Substitutions in a minibinder against a DUF7336 domain-containing protein

A lone tryptophan, in a loop near the end of the chain, marked the binding site on this target, a DUF7336 domain-containing protein from Gammaproteobacteria.

Target sequence: MQKVYYLHHTRDKGTEYEDDKKIGTFGSYQLAEDAINRIKDKPGFIDYPNDFYIDEYIIDKDYWTDGFSD

Starting binder, 87 residues: SNNTMYITVMQIGGGVIAIIFLHKDKYHWAVIPPKGNIVDKGSADTKEEAKKLAEEAAKNAPKGKLTKQEAIELAIDAIIAMFKALQ

This is the structural model for those sequences.
């Protein structure tokens, strides 16, 4: 199984004004945190420091090697 | 504060992938060609049924070249899009 960390920034989460911005995907939690530290002081992020989210996706690779096993 | 989600990714052939995830007691599936747009989707009561539906749907999907890393990126983008539509 492979783990992928999806970093995004979501303003007004759960409201009709929700604004979600994809930042990137990373192979470790630490890499996603490093990316936060690089951008957290930029315009658009500096006033919303608590709106970063790192979601973990655990990928079960079925038929991954060739995709022709059926 | 962080969420964990389990997804099954199938590389079906010709750069076509399928994703399968469980949400509210249904196995949702989608077929994503190399360009990244979902070309078919649905749900099933079992993972095996969802796999069969996804494999069948993928037979006529556009083909192309896709690296394993690109496939992972496309799968995540597709799951996020499908999950937003289910909300």
């Amino acid at each position: 199984m492979q783990k992928v960390y999806y970093l995004h920034h979501t303003r007004d989460k759960g409201t009709e004004y929700e604004d979600d911005k994809k930042i990137g995907t990373f192979g470790s939690y630490q890499l996603a945190e490093d990316a936060i530290n690089r951008i957290k002081d930029k315009p658009g992020f500096i006033d919303y420091p608590n709106d970063f989210y790192i979601d973990e996706y655990i990928i079960d690779k079925d038929y991954w090697t060739d995709g022709f096993s059926d | 504060s962080n969420n964990t989600m389990y997804i099954t990714v199938m590389q079906i052939g010709g750069g076509v992938i399928a994703i399968i995830f469980l949400h509210k007691d249904k196995y949702h599936w989608a077929v994503i060609p190399p360009k990244g747009n979902i070309v078919d989707k649905g749900s099933a009561d079992t993972k095996e049924e969802a796999k069969k539906l996804a494999e069948e749907a993928a037979k006529n999907a556009p083909k192309g070249k896709l690296t394993k890393q690109e496939a992972i990126e496309l799968a995540i983008d597709a799951i996020i899009a499908m999950f937003k539509a289910l909300q």

The binder's first strand paired with the target backbone from Glu56 to Asp62, while its second helix covered target Val4, Tyr6, Tyr57, Ile59 and that tryptophan, Trp64. All structures and effects described here came from computation, with no experimental measurement. Each variant was made from and compared with the working design, the best binder up to that point.

1. Glu55Asn replaced a glutamate in the binder's first helix that grazed target Tyr63 and Asp70. Predicted binding was unchanged. The asparagine had no stable partner, and the glutamate's faint contacts had probably contributed little.

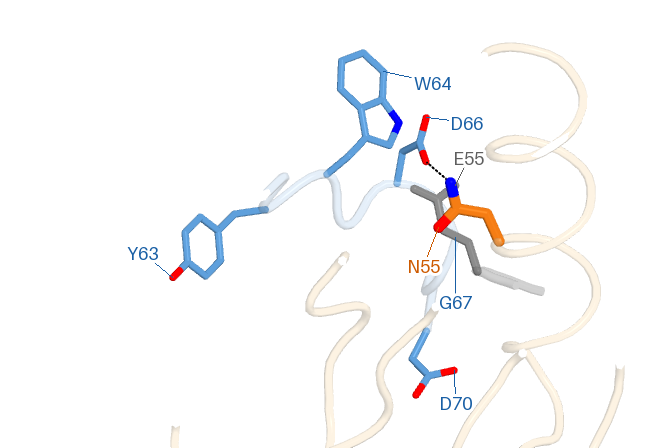
Glu55Asn, with the old side chain gray, the new one orange and target residues, including Tyr63 and Asp70, blue. Dashes in these pictures mark polar contacts in a single prediction; the discussion ignores those that don't recur across predictions.

2. Val9Pro altered a first-strand residue that rested against target Ile59 and Trp64 and formed backbone hydrogen bonds with Asp60 and Asp62. This left predicted binding about the same. Proline, which lacks an amide hydrogen, kept the packing but lost those bonds. New contacts from binder Thr8 and Gln11 may have compensated.

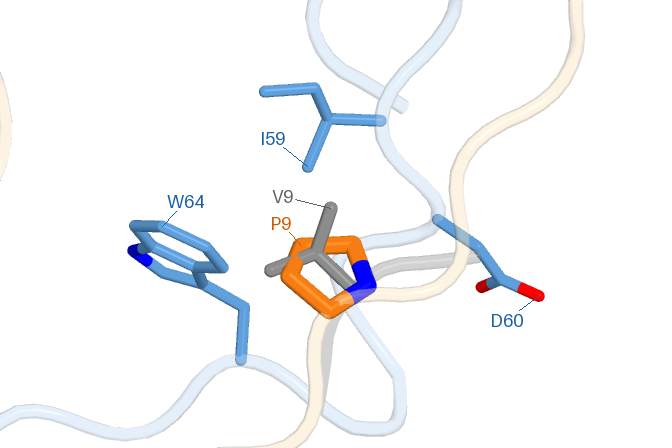
Val9Pro beside target Ile59, Asp60 and Trp64.

3. Ile72Asn put a polar group in the second helix, where isoleucine had touched target Val4, Ile59 and Trp64. Predicted binding held steady. Asparagine still reached Val4 and Ile59, suggesting that a compact, neutral side chain sufficed.

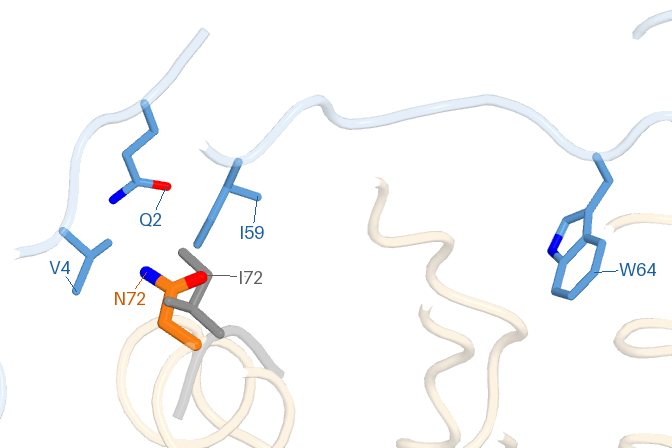
Ile72Asn among target Gln2, Val4, Ile59 and Trp64.

4. Glu55Arg reversed the charge of the residue that skimmed target Tyr63 and Asp70. No real change in predicted binding followed. Arginine leaned on target Phe68 while binder Ile72 lost touch with target Trp64, possibly an even trade.

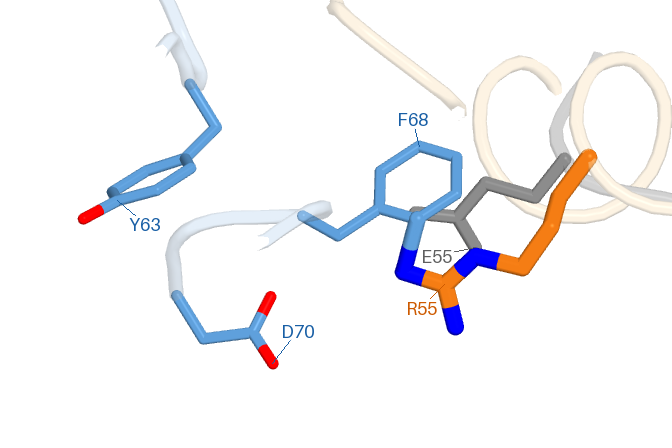
Glu55Arg with target Tyr63, Phe68 and Asp70.

5. Asn2Lys changed a binder loop residue in marginal contact with target Tyr29 and Ile54. The variant was predicted to bind about as well as the working design. Lysine found no lasting partner, so its charge apparently added nothing.

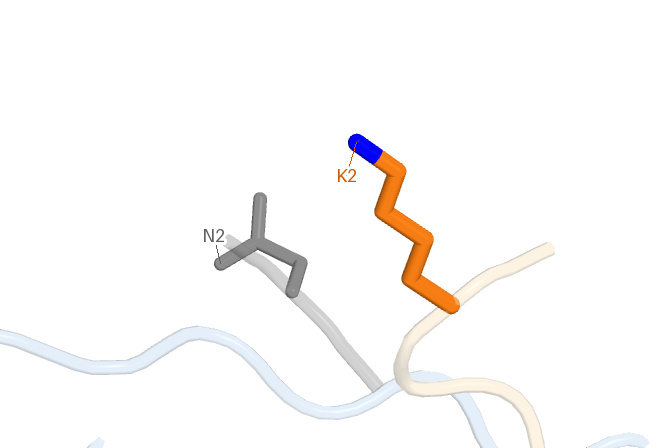
Asn2Lys, with the old binder overlaid on the new pose and no target residue near enough to draw.

6. Ile76Phe enlarged a second-helix side chain nestled against target Val4, Tyr6 and Tyr57. Predicted binding was reduced. The complex could not be modelled reliably, so the new contacts were unknown. The rigid ring may have been too bulky for the space, but that remained a guess.

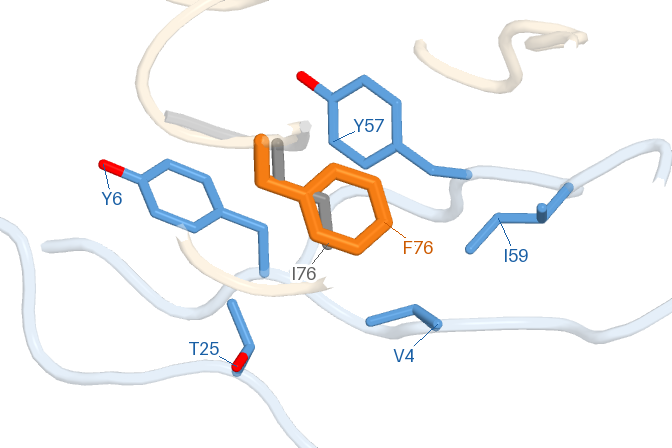
Ile76Phe with target Val4, Tyr6, Thr25, Tyr57 and Ile59.

7. Ile12Tyr placed an aromatic ring on the first strand, where isoleucine had brushed target Gly67 and Phe68. Predicted binding stayed level. Tyrosine settled against Phe68, but binder Lys68 and Ala71 lost contact with target Trp64, perhaps cancelling the gain.

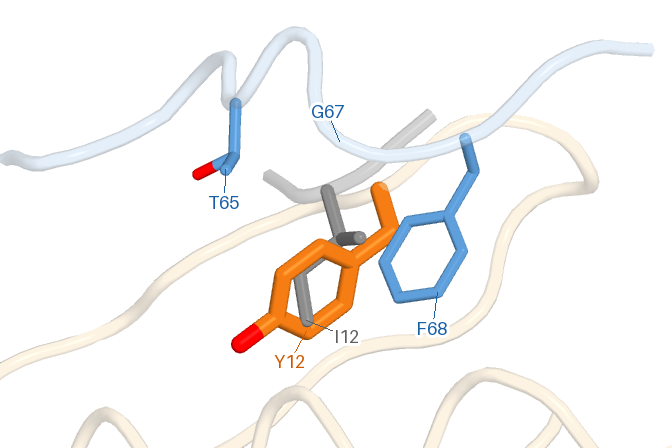
Ile12Tyr near target Thr65, Gly67 and Phe68.

8. Lys68Glu reversed a second-helix charge that lay against target Trp64. Predicted binding improved, and this became the working design. Glutamate kept the tryptophan contact and formed a salt bridge with target Lys61, while binder Thr8 gained a hydrogen bond to target Asp60. Turning repulsion between two lysines into attraction was the likely benefit.

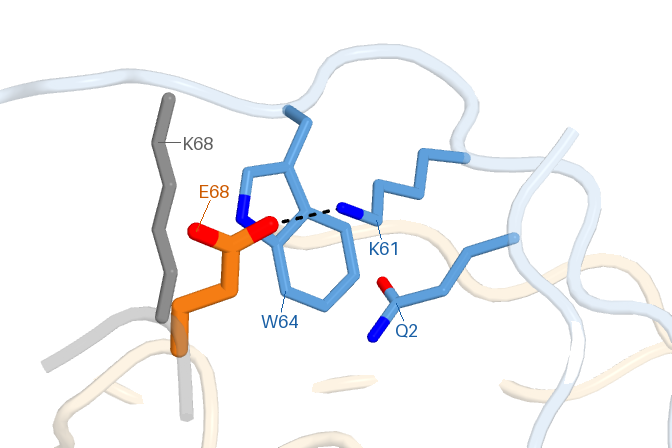
Lys68Glu with target Gln2, Lys61 and Trp64.

9. Ile80Arg, farther along that helix, replaced a residue whose only partner was target Tyr6. Predicted binding improved greatly, and the substitution was carried forward. Arginine lay against target Tyr6, His8 and Tyr57, hydrogen-bonded to both tyrosines and made salt bridges with Asp20 and Asp55. It probably suited this patch because its long stem could cover the rings while its positive tip reached acids that isoleucine could not engage.

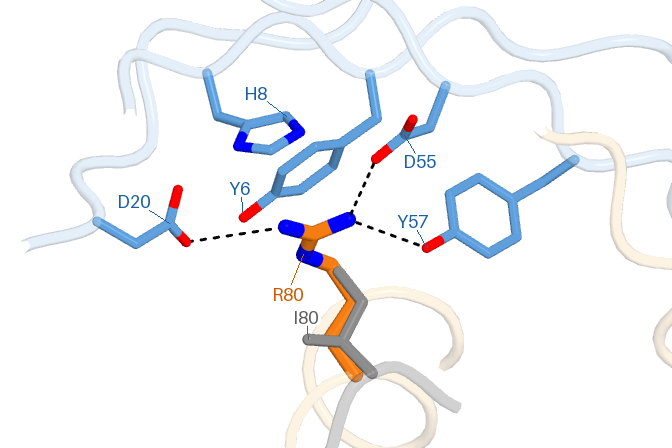
Ile80Arg among target Tyr6, His8, Desp20, Asp55 and Tyr57.

10. Gly14Arg added a side chain at a binder loop position with no consistent target contact. Predicted binding was unaffected. Arginine touched target Asp70 without forming a salt bridge, and a contact at the very end of the chain was plausibly worth little.

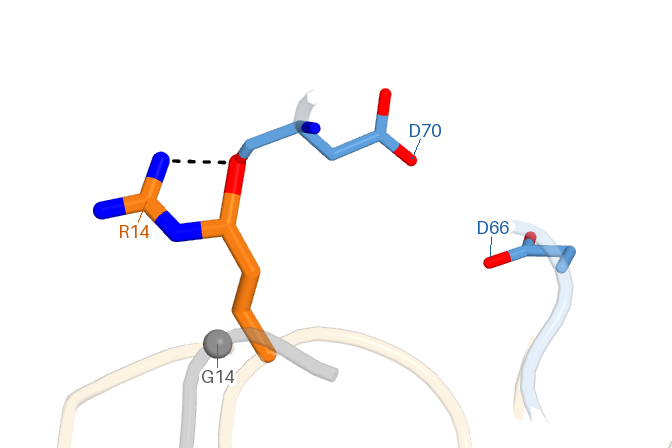
Gly14Arg near target Asp66 and Asp70.

11. Ile72Lys introduced a charge where the working design's isoleucine rested on target Ile59. Predicted binding was sharply reduced. Lysine still touched Ile59 and hydrogen-bonded to target Gln2, but the hydrogen bonds from binder Thr8 to target Asp60 and from binder Arg80 to target Tyr6 disappeared. Since asparagine had been tolerated here, charge or length beside a hydrophobic surface seemed a likelier problem than polarity alone.

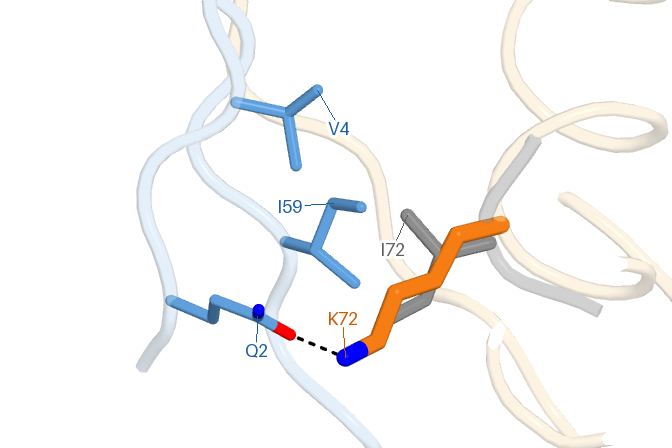
Ile72Lys beside target Gln2, Val4 and Ile59.

12. Glu55Asp and Arg80Met came together. The glutamate had only grazed target Tyr63, whereas the arginine had engaged target Tyr6, His8, Asp20, Asp55 and Tyr57. A large reduction in predicted binding resulted. Aspartate made no stable contact, and methionine retained only the packing against Tyr6. Losing the arginine's polar network was the probable cause, given the earlier tolerance at binder position 55, although this variant did not separate the two effects.

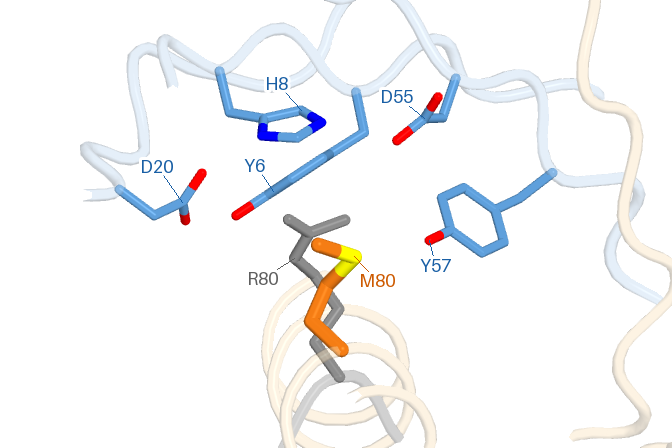
Arg80Met among target Tyr6, His8, Asp20, Asp55 and Tyr57.

13. Thr67His changed a binder loop residue with no regular partner on the target. Predicted binding was unchanged. Histidine found none either, which presumably explained the indifference.

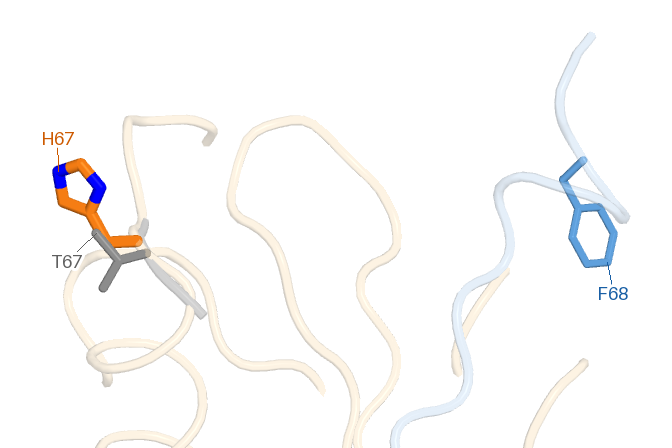
Thr67His with target Phe68.

14. Thr4Tyr replaced a first-strand threonine that hydrogen-bonded to target Glu56 and lay against both it and Ile58. The binding prediction hardly moved. Tyrosine only skimmed those residues, but new packing of binder Tyr6 on target Met1 and binder Ile79 on target Tyr57 may have offset the loss.

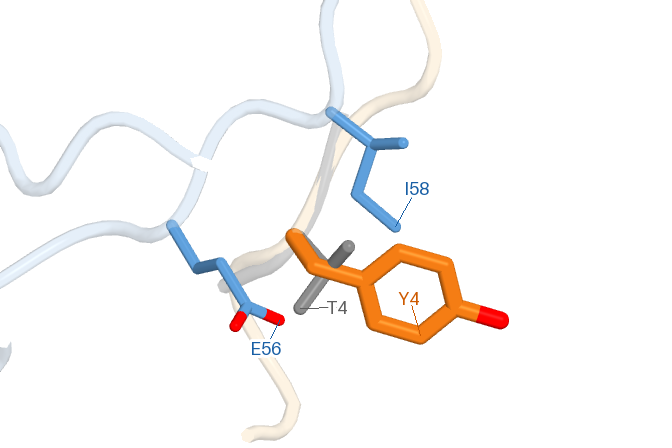
Thr4Tyr beside target Glu56 and Ile58.

15. Met5Tyr and Gln11Asn were combined in the first strand. Methionine had touched target Tyr57 and paired through its backbone with Glu56 and Ile58, while glutamine had rested on target Trp64. Predicted binding improved, and both entered the working design. Tyrosine preserved methionine's contacts and added packing against target Asp55. Asparagine hydrogen-bonded to the backbone of target Asp66 and met Phe68, which binder Ile17 now touched too. The broader ring, the shorter amide's fit against the loop, or both could have been responsible.

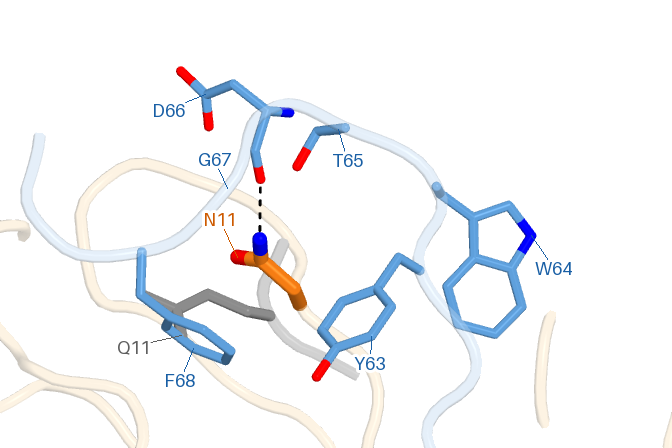
Gln11Asn beside the target loop, including Trp64, Asp66 and Phe68.

16. Asn11Ser and Leu66Val shortened two side chains. Asparagine had contacted target Asp66 and Phe68, and the loop leucine had shared a backbone hydrogen bond with target Ser69. Predicted binding was unchanged, so neither was kept. Serine retained asparagine's partners and added target Asp62 and Trp64, while valine held on to Ser69 and touched Phe68. The contacts did not explain why these additions brought no gain.

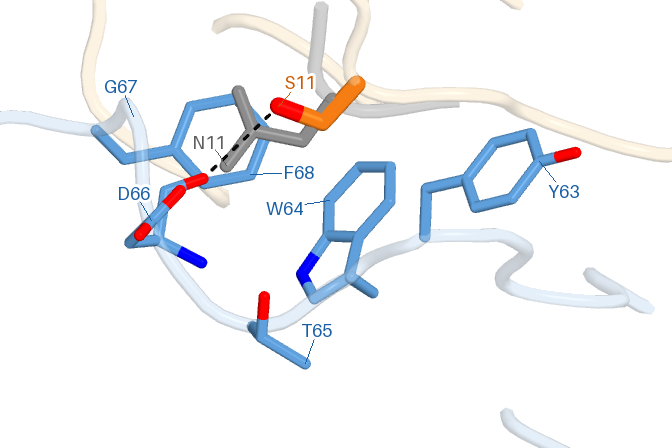
Asn11Ser beside the target loop, including Trp64, Asp66 and Phe68.

The best design overall was variant 15, carrying Met5Tyr, Gln11Asn, Lys68Glu and Ile80Arg. Its predicted binding was greatly improved over the start, and its interface was modelled with confidence.

Final binder: SNNTYYITVMNIGGGVIAIIFLHKDKYHWAVIPPKGNIVDKGSADTKEEAKKLAEEAAKNAPKGKLTEQEAIELAIDAIRAMFKALQ

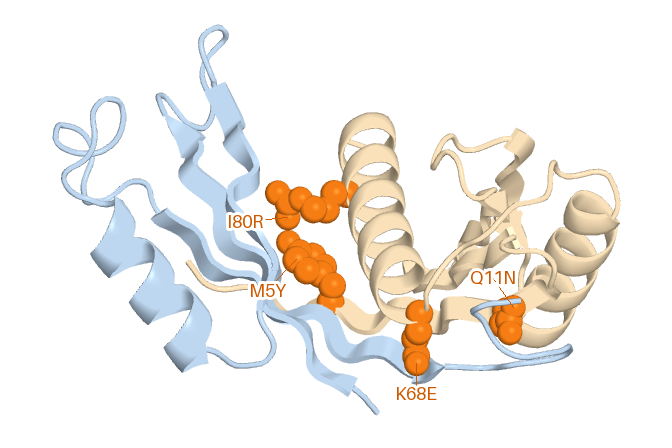
The whole final complex, with the target pale blue, the binder pale orange and side chains that differ from the start as orange spheres.

The predictions favored a binder strand, residues 3 to 9, paired with the target's Glu56 to Asp62 stretch, alongside a helix with a hydrophobic center and charged flanks. On that helix, they most strongly favored arginine at position 80, facing the target's tyrosines and Asp20 and Asp55. They also favored glutamate at 68 opposite target Lys61, isoleucine over phenylalanine at 76, and a compact, uncharged residue at 72. Binder Tyr5 and Asn11 were favored as a pair. Salt bridges from binder Glu73 and Asp77 to target Lys22, and from binder Lys47 and Lys51 to target Asp60 and Asp62, rounded out the modelled interface, though these residues were never varied.

Extra contacts at the rim generally brought little predicted benefit. The choices the predictions disfavored in the binder were a bulky ring at 76, lysine at 72, and a purely hydrophobic side chain in place of arginine at 80.